Scientist: The target is L-rhamnose mutarotase from Streptomycetaceae, and the binder is an antibody Fv.

Target: MRVALHTKVRADRVAEYEAAHREVPEELTAAIRAAGVTEWTIWRSGTDLFHLLDVADYPAMIAELEKLPVNTAWQARMAGLLDVAHDYSADGADASLPVVWEL

Starting design: VH: EVQLVESGAEVKKPGSSVKVSCKASGGRFNTGAISWVRQAPGQGLEWMGRINLVPGKTRYAQKFQGRVTITADESTSTAYMELSSLRSEDTAVYYCARSLQPFLWGLLPYWGQGTTVTVSS VL: QSALTQPASVSGSLGQSVTISCTGTSSNIGKSGSASWYQQHPGKAPNLMIYDTNRASGVSNRFSGSKSGNTASLTISGLQAEDEADYYCSSPASATSLVFGGGTKLTVL

Predicted starting complex, target first:
Amino acid sequence: MRVALHTKVRADRVAEYEAAHREVPEELTAAIRAAGVTEWTIWRSGTDLFHLLDVADYPAMIAELEKLPVNTAWQARMAGLLDVAHDYSADGADASLPVVWEL
Amino acid sequence: EVQLVESGAEVKKPGSSVKVSCKASGGRFNTGAISWVRQAPGQGLEWMGRINLVPGKTRYAQKFQGRVTITADESTSTAYMELSSLRSEDTAVYYCARSLQPFLWGLLPYWGQGTTVTVSS
Amino acid sequence: QSALTQPASVSGSLGQSVTISCTGTSSNIGKSGSASWYQQHPGKAPNLMIYDTNRASGVSNRFSGSKSGNTASLTISGLQAEDEADYYCSSPASATSLVFGGGTKLTVL
Repeated sequence: MRVALHTKVRADRVAEYEAAHREVPEELTAAIRAAGVTEWTIWRSGTDLFHLLDVADYPAMIAELEKLPVNTAWQARMAGLLDVAHDYSADGADASLPVVWEL
Repeated sequence: EVQLVESGAEVKKPGSSVKVSCKASGGRFNTGAISWVRQAPGQGLEWMGRINLVPGKTRYAQKFQGRVTITADESTSTAYMELSSLRSEDTAVYYCARSLQPFLWGLLPYWGQGTTVTVSS
Repeated sequence: QSALTQPASVSGSLGQSVTISCTGTSSNIGKSGSASWYQQHPGKAPNLMIYDTNRASGVSNRFSGSKSGNTASLTISGLQAEDEADYYCSSPASATSLVFGGGTKLTVL
């Protein structure tokens, strides 16, 4: 199944966010694949981050990865780079992206 | 604007149950998590549990396991917390709180106004 | 009883700085990126101020968070009357659960 997400990087952390993703730990990528993820791409425009995941079972992936120390450490690092309190509705936006059309 | 609006105050008898609602607005409901946090008069904050909105998976604090049920209804963008077998020490303000991002369920940037539940004999 | 220890109260004069501590263990506060801080005024919901060492959006730069070992600290500089409130630290207690500190009442003299 495909899942689309919208997250926000802090304006003063863009370079740090990109640098962190050039060096994603191999243990984390192995865990992500073991959780059934076959593709995960992140695009950036300004402070906007758009994710597309291709994953066998997204709910199961969340439940599995949230228990792993390597993911917990990574998410703690991401919390420092992301605007976790962003009000998406102020921009007319969503954090979980609906499908409008598929070919 | 992300907002959480809770149901009105309740007065309950010992041994009964209460169900508090939390209506979310300001974006798609089906992301992140909703937690329930209570605060007895003059006391601190106490986390009761949460529901992950994608997949509806629940996690409960051990103290409340077996008495609390947290549910969500995507069609109405509403989460619920039901606490059974009420005692006088369950008198508290009950807050819902929300995180919009996967895995960041423990960071609570959005809060409801609180629901006062009074348990009296 | 809270797993996170905060002083019951702290006080400071207008314009001064205060620091509120939150002590846990290596399994909660001592883990990277686990501490957060909430401000609560009487009769109102808590408000997220700090997550890890970052200010939440809209929070004054007078508020800062730090951590050393198993102790997180909230520092409020240039104290103002509206800073008088209760302050709670929070941390995951496990991979799936959350805990709050007992709270600290800040009095501005």

Where does the antibody sit?

Colleague: Across a helical stretch and its neighbouring loops. All structures and outcomes here are computed rather than measured, so real binding may differ. Numbering is sequential along each chain, with antibody residues marked heavy or light. Each trial is compared with the reference, the best design so far.

Scientist: Does heavy T31D compromise recognition of the target?

Colleague: Yes, predicted recognition suffers. In CDR-H1, threonine rests against target Ser96. Aspartate hydrogen-bonds to that residue's backbone and touches Ala95, but heavy Arg28 and Leu100 lose contacts, which may outweigh the gain.

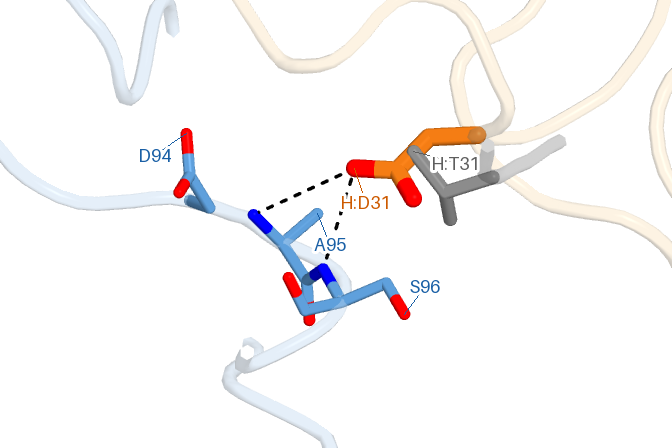
Heavy T31D beside target Asp94, Ala95 and Ser96, with the old side chain gray, the new orange and target residues blue. In every panel, a dashed line is a polar contact in that particular model; a bond that most other predictions lack is treated as absent in the text.

Scientist: Does heavy L100M reduce affinity?

Colleague: Yes, predicted affinity drops sharply. This CDR-H3 leucine lies against target Tyr88. With the more flexible methionine, the antibody cannot be placed reliably, so leucine's branched shape may matter.

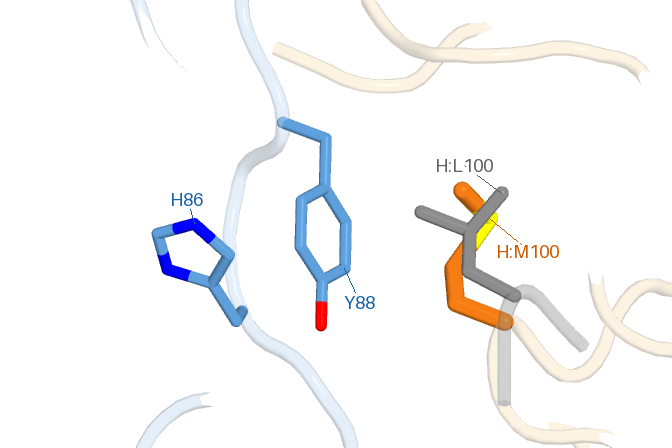
Heavy L100M near target His86 and Tyr88.

Scientist: What does heavy P102G do to binding?

Colleague: It greatly weakens predicted binding. Proline only grazes target Leu5, Tyr58, Ile62 and Gln75, yet glycine leaves the pose uncertain. The rigid ring probably helps hold CDR-H3 in shape.

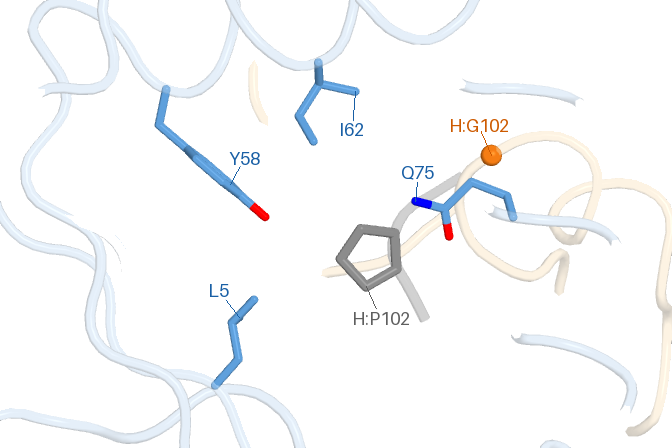
Heavy P102G laid onto the reference pose, near target Leu5, Tyr58, Ile62 and Gln75.

Scientist: Does heavy F103L compromise recognition?

Colleague: Yes, severely, according to the prediction. This CDR-H3 phenylalanine nestles among target Ile62, Leu65, Glu66 and Gln75. Leucine yields no dependable pose, suggesting that a smaller hydrophobic group cannot span these helical residues.

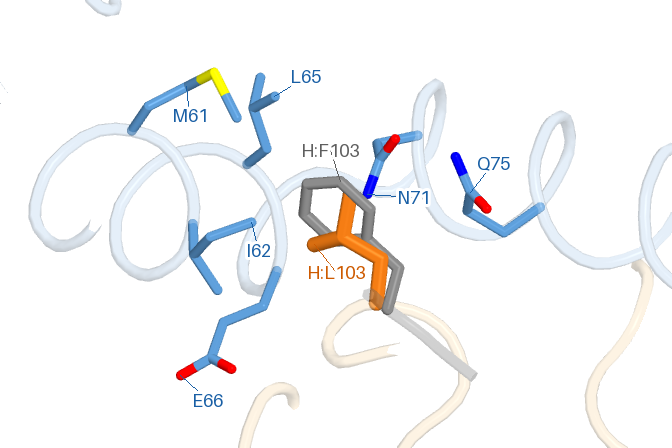
Heavy F103L among target Ile62, Leu65, Glu66 and Gln75.

Scientist: Does heavy P55S reduce affinity?

Colleague: No, predicted affinity increases, and this becomes the reference. In CDR-H2, proline touches target Pro59, whereas serine meets Ile62 and Ala63. Heavy Val54 and Lys57 also gain contacts there, so the loop may settle better against the helix, despite some packing lost elsewhere.

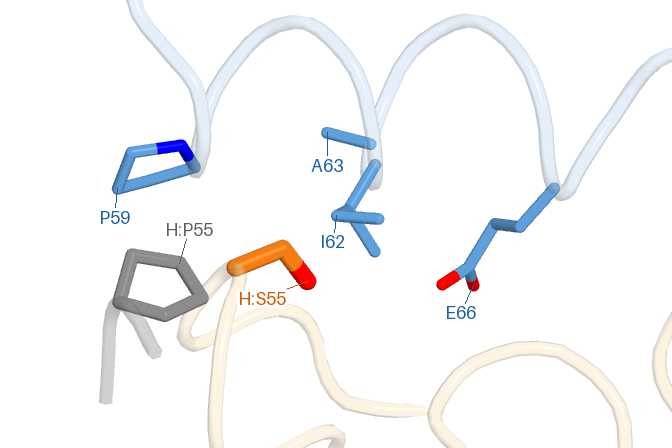
Heavy P55S beside target Pro59, Ile62 and Ala63.

Scientist: What does heavy V54M do to binding?

Colleague: Modelled binding becomes much weaker. This CDR-H2 valine contacts target Tyr58 and Ile62, while methionine keeps only Tyr58. A compact, branched side chain seems to fit better.

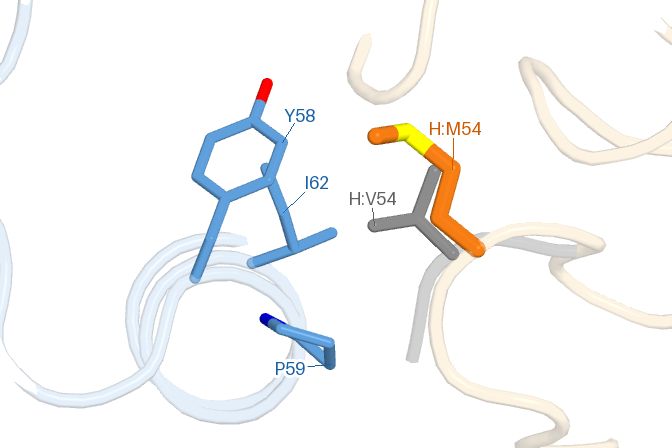
Heavy V54M near target Tyr58, Pro59 and Ile62.

Scientist: Does heavy R59T compromise recognition?

Colleague: No, predicted recognition is about the same, so the reference stays. In the reference, this CDR-H2 arginine only brushes target Glu66. Threonine makes no lasting contact, but there is apparently little to lose.

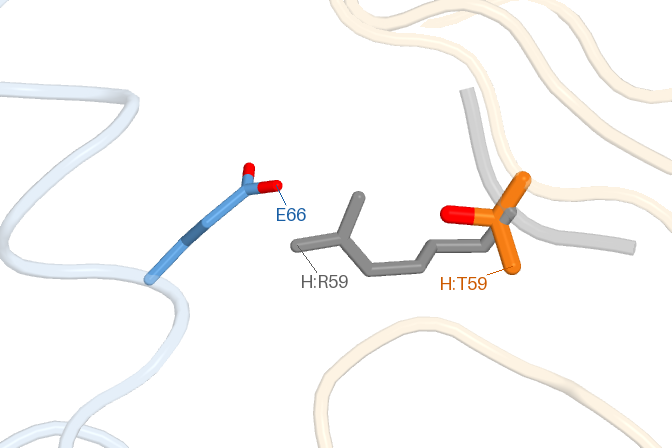
Heavy R59T near target Glu66.

Scientist: Does heavy Q101R reduce affinity?

Colleague: Yes, computed affinity falls steeply. The CDR-H3 glutamine lightly touches target Thr7, Val84 and Tyr88. Arginine forms a salt bridge with target Asp87, but the pose shifts, the heavy N-terminus loses backbone hydrogen bonds, and heavy Leu104 leaves target Gln75. Accommodating the charge pair seems to cost more than it brings.

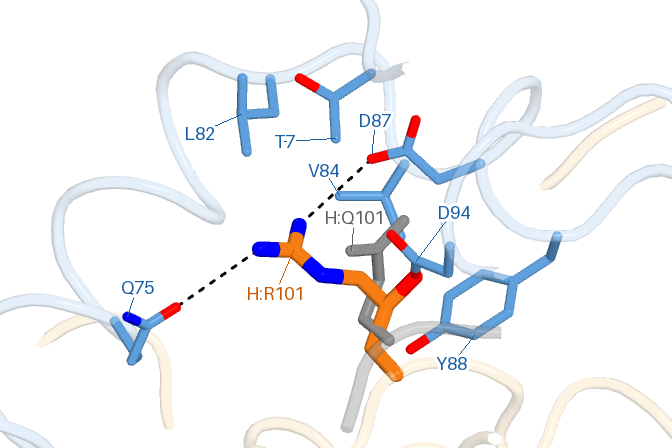
Heavy Q101R among target Thr7, Val84, Asp87 and Tyr88.

Scientist: What does light Y51M do to binding?

Colleague: It weakens predicted binding. This framework tyrosine hydrogen-bonds to target Arg10 and the Leu82 backbone while covering Ala79 and Val84. Methionine retains only the Val84 contact, suggesting that both ring and hydroxyl contribute.

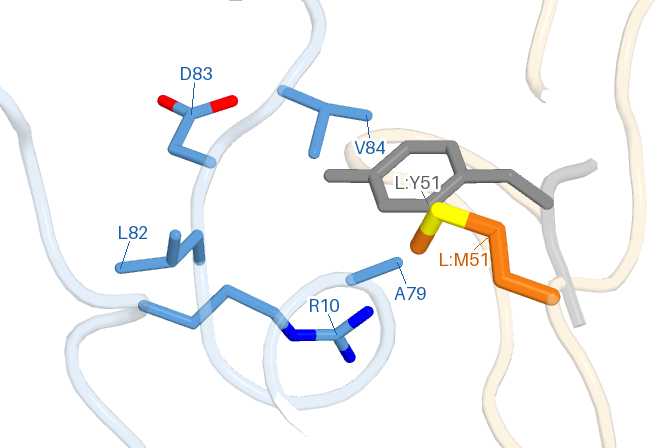
Light Y51M beside target Arg10, Ala79, Leu82 and Val84.

Scientist: Does light S32F compromise recognition?

Colleague: No, modelled recognition is essentially unaffected, and the mutation is not kept. The CDR-L1 serine skims target Ala76, while phenylalanine reaches Pro69, Thr72 and Ala73. The contacts don't explain why the extra packing brings no benefit.

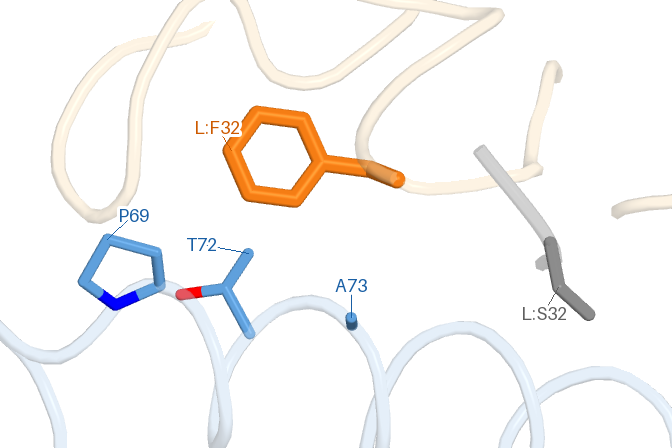
Light S32F near target Pro69, Thr72 and Ala73, with the old binder laid onto the new pose.

Scientist: Does light S32R reduce affinity?

Colleague: Yes, affinity is expected to decrease. Arginine replaces serine's faint contact with a close approach to target Arg77. Since bulky phenylalanine is tolerated here, repulsion between positive charges is a likelier cause than size.

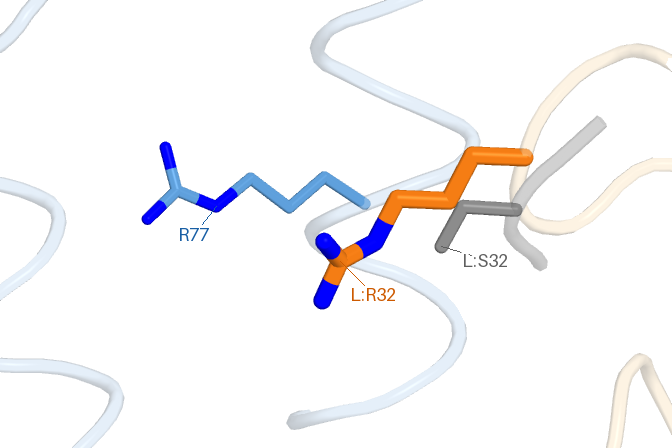
Light S32R beside target Arg77.

Scientist: What does light N54V do to binding?

Colleague: It weakens computed binding. In CDR-L2, asparagine hydrogen-bonds to target Arg13 and the Gly80 backbone. Valine's side chain cannot, and instead leans on target Arg10, which loses its bond to light Tyr51. This patch appears to need a polar partner.

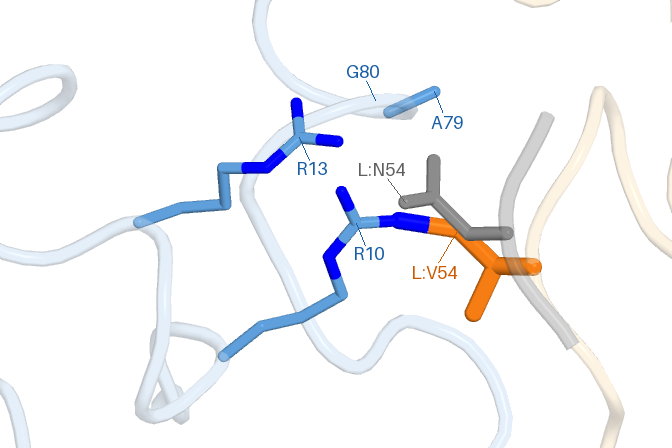
Light N54V among target Arg10, Arg13 and Gly80.

Scientist: Does heavy G106F compromise recognition?

Colleague: No, predicted recognition improves, and it joins heavy P55S in the reference. Glycine has no stable contact, whereas phenylalanine extends from CDR-H3 onto target Gln75, Ala76 and Ala79. The small alanines plausibly leave a nonpolar surface for a ring to cover. Heavy Phe103 and light Ala95 gain contacts too.

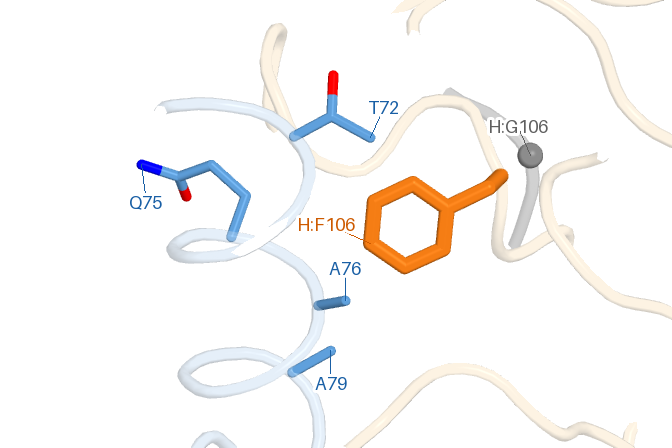
Heavy G106F beside target Gln75, Ala76 and Ala79.

Scientist: Does light S97T reduce affinity?

Colleague: No, predicted affinity seems steady, and the reference stands. Neither residue at this CDR-L3 position consistently touches the target, which probably explains why an extra methyl matters little.

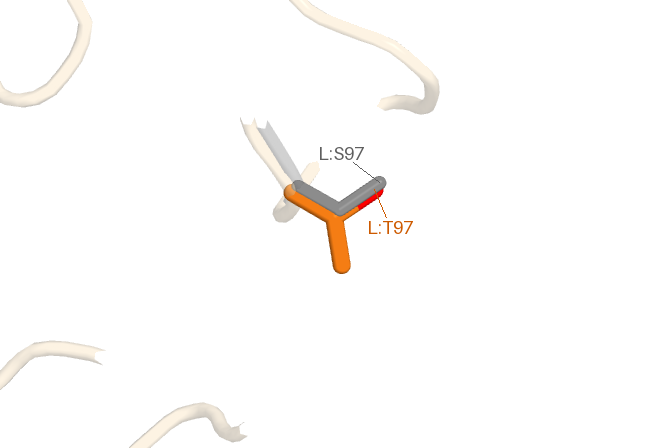
Light S97T, with no target residue close enough to draw.

Scientist: What does heavy W105F do to binding?

Colleague: It weakens modelled binding. The CDR-H3 tryptophan only grazes target Glu66 and Thr72. Phenylalanine settles against Thr72, but heavy Asn52 loses its hydrogen bond to target Glu66, and heavy Phe103 its packing there. The larger ring may support its neighbours.

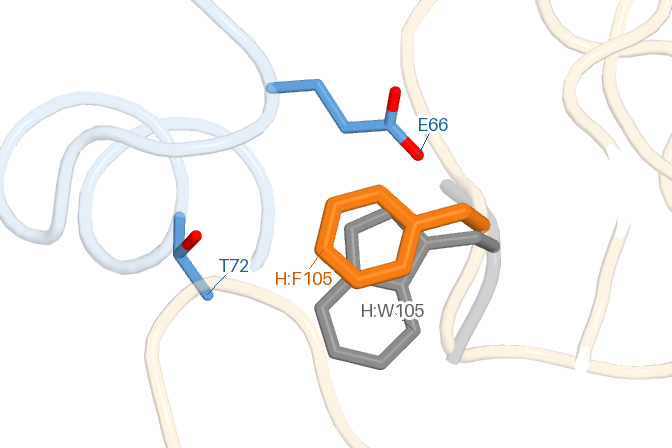
Heavy W105F near target Glu66 and Thr72.

Scientist: Does light S34F compromise recognition?

Colleague: No, recognition is predicted to improve, and the mutation enters the reference. The CDR-L1 serine scarcely reaches target Ala76, while phenylalanine covers Ala76 and Ala79, probably extending the nonpolar patch made by heavy Phe106. Light Asp52 also meets target Gly80, and light Thr53 hydrogen-bonds to target Arg13.

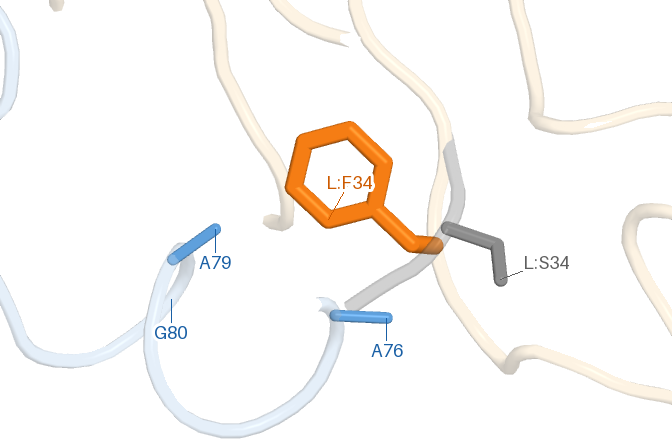
Light S34F beside target Ala76, Ala79 and Gly80.

Scientist: Does heavy W105P reduce affinity?

Colleague: Yes, predicted affinity decreases greatly. Proline loses tryptophan's faint contacts, and heavy Phe103, Phe106 and Tyr110 lose packing against target Glu66, Ala79 and Ala85, respectively. As with phenylalanine, tryptophan's support may be missed, and proline may also distort CDR-H3.

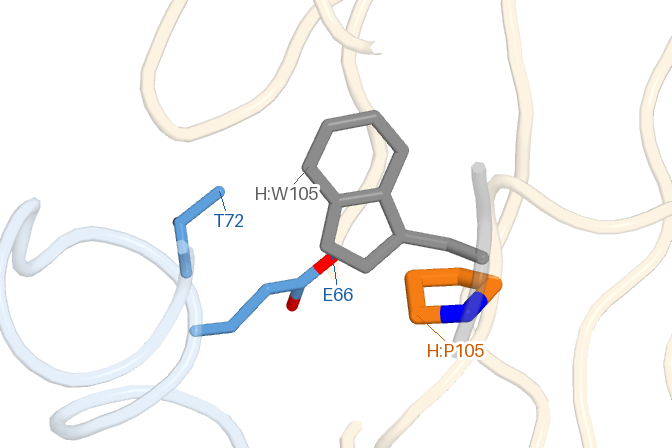
Heavy W105P near target Glu66 and Thr72.

Scientist: Which design comes out best?

Colleague: The one carrying heavy P55S + heavy G106F + light S34F. It ranks far above the start, with a confidently predicted interface.

Final design: VH: EVQLVESGAEVKKPGSSVKVSCKASGGRFNTGAISWVRQAPGQGLEWMGRINLVSGKTRYAQKFQGRVTITADESTSTAYMELSSLRSEDTAVYYCARSLQPFLWFLLPYWGQGTTVTVSS VL: QSALTQPASVSGSLGQSVTISCTGTSSNIGKSGFASWYQQHPGKAPNLMIYDTNRASGVSNRFSGSKSGNTASLTISGLQAEDEADYYCSSPASATSLVFGGGTKLTVL

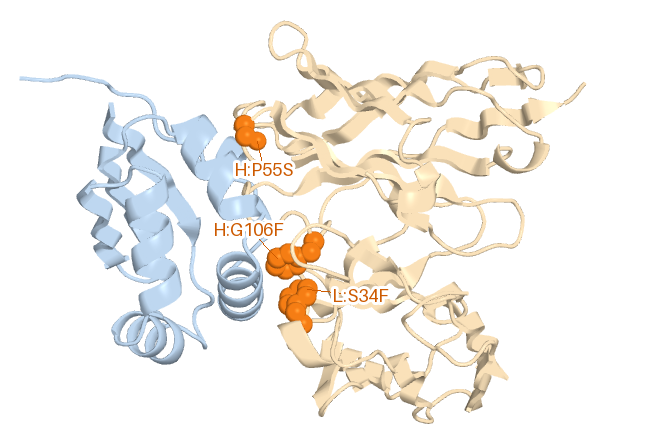
The final complex, with the target pale blue, the binder pale orange and side chains that differ from the start as orange spheres.

Scientist: So what does this target want from a binder?

Colleague: The predictions favor aromatic rings against its helices: heavy Phe103 by target Ile62 and Leu65, and heavy Phe106 with light Phe34 over target Ala76 and Ala79. Near target Ile62 they favor compact side chains, heavy Val54 and Ser55. Around target Arg10 and Arg13 they prefer hydrogen-bonding partners, light Tyr51 and Asn54.

They also favor keeping heavy Leu100, Gln101, Pro102 and Trp105, which probably shape CDR-H3 despite modest direct contact. They disfavor aspartate at heavy position 31, positive charge beside target Arg77, and new contacts that displace the surrounding interface.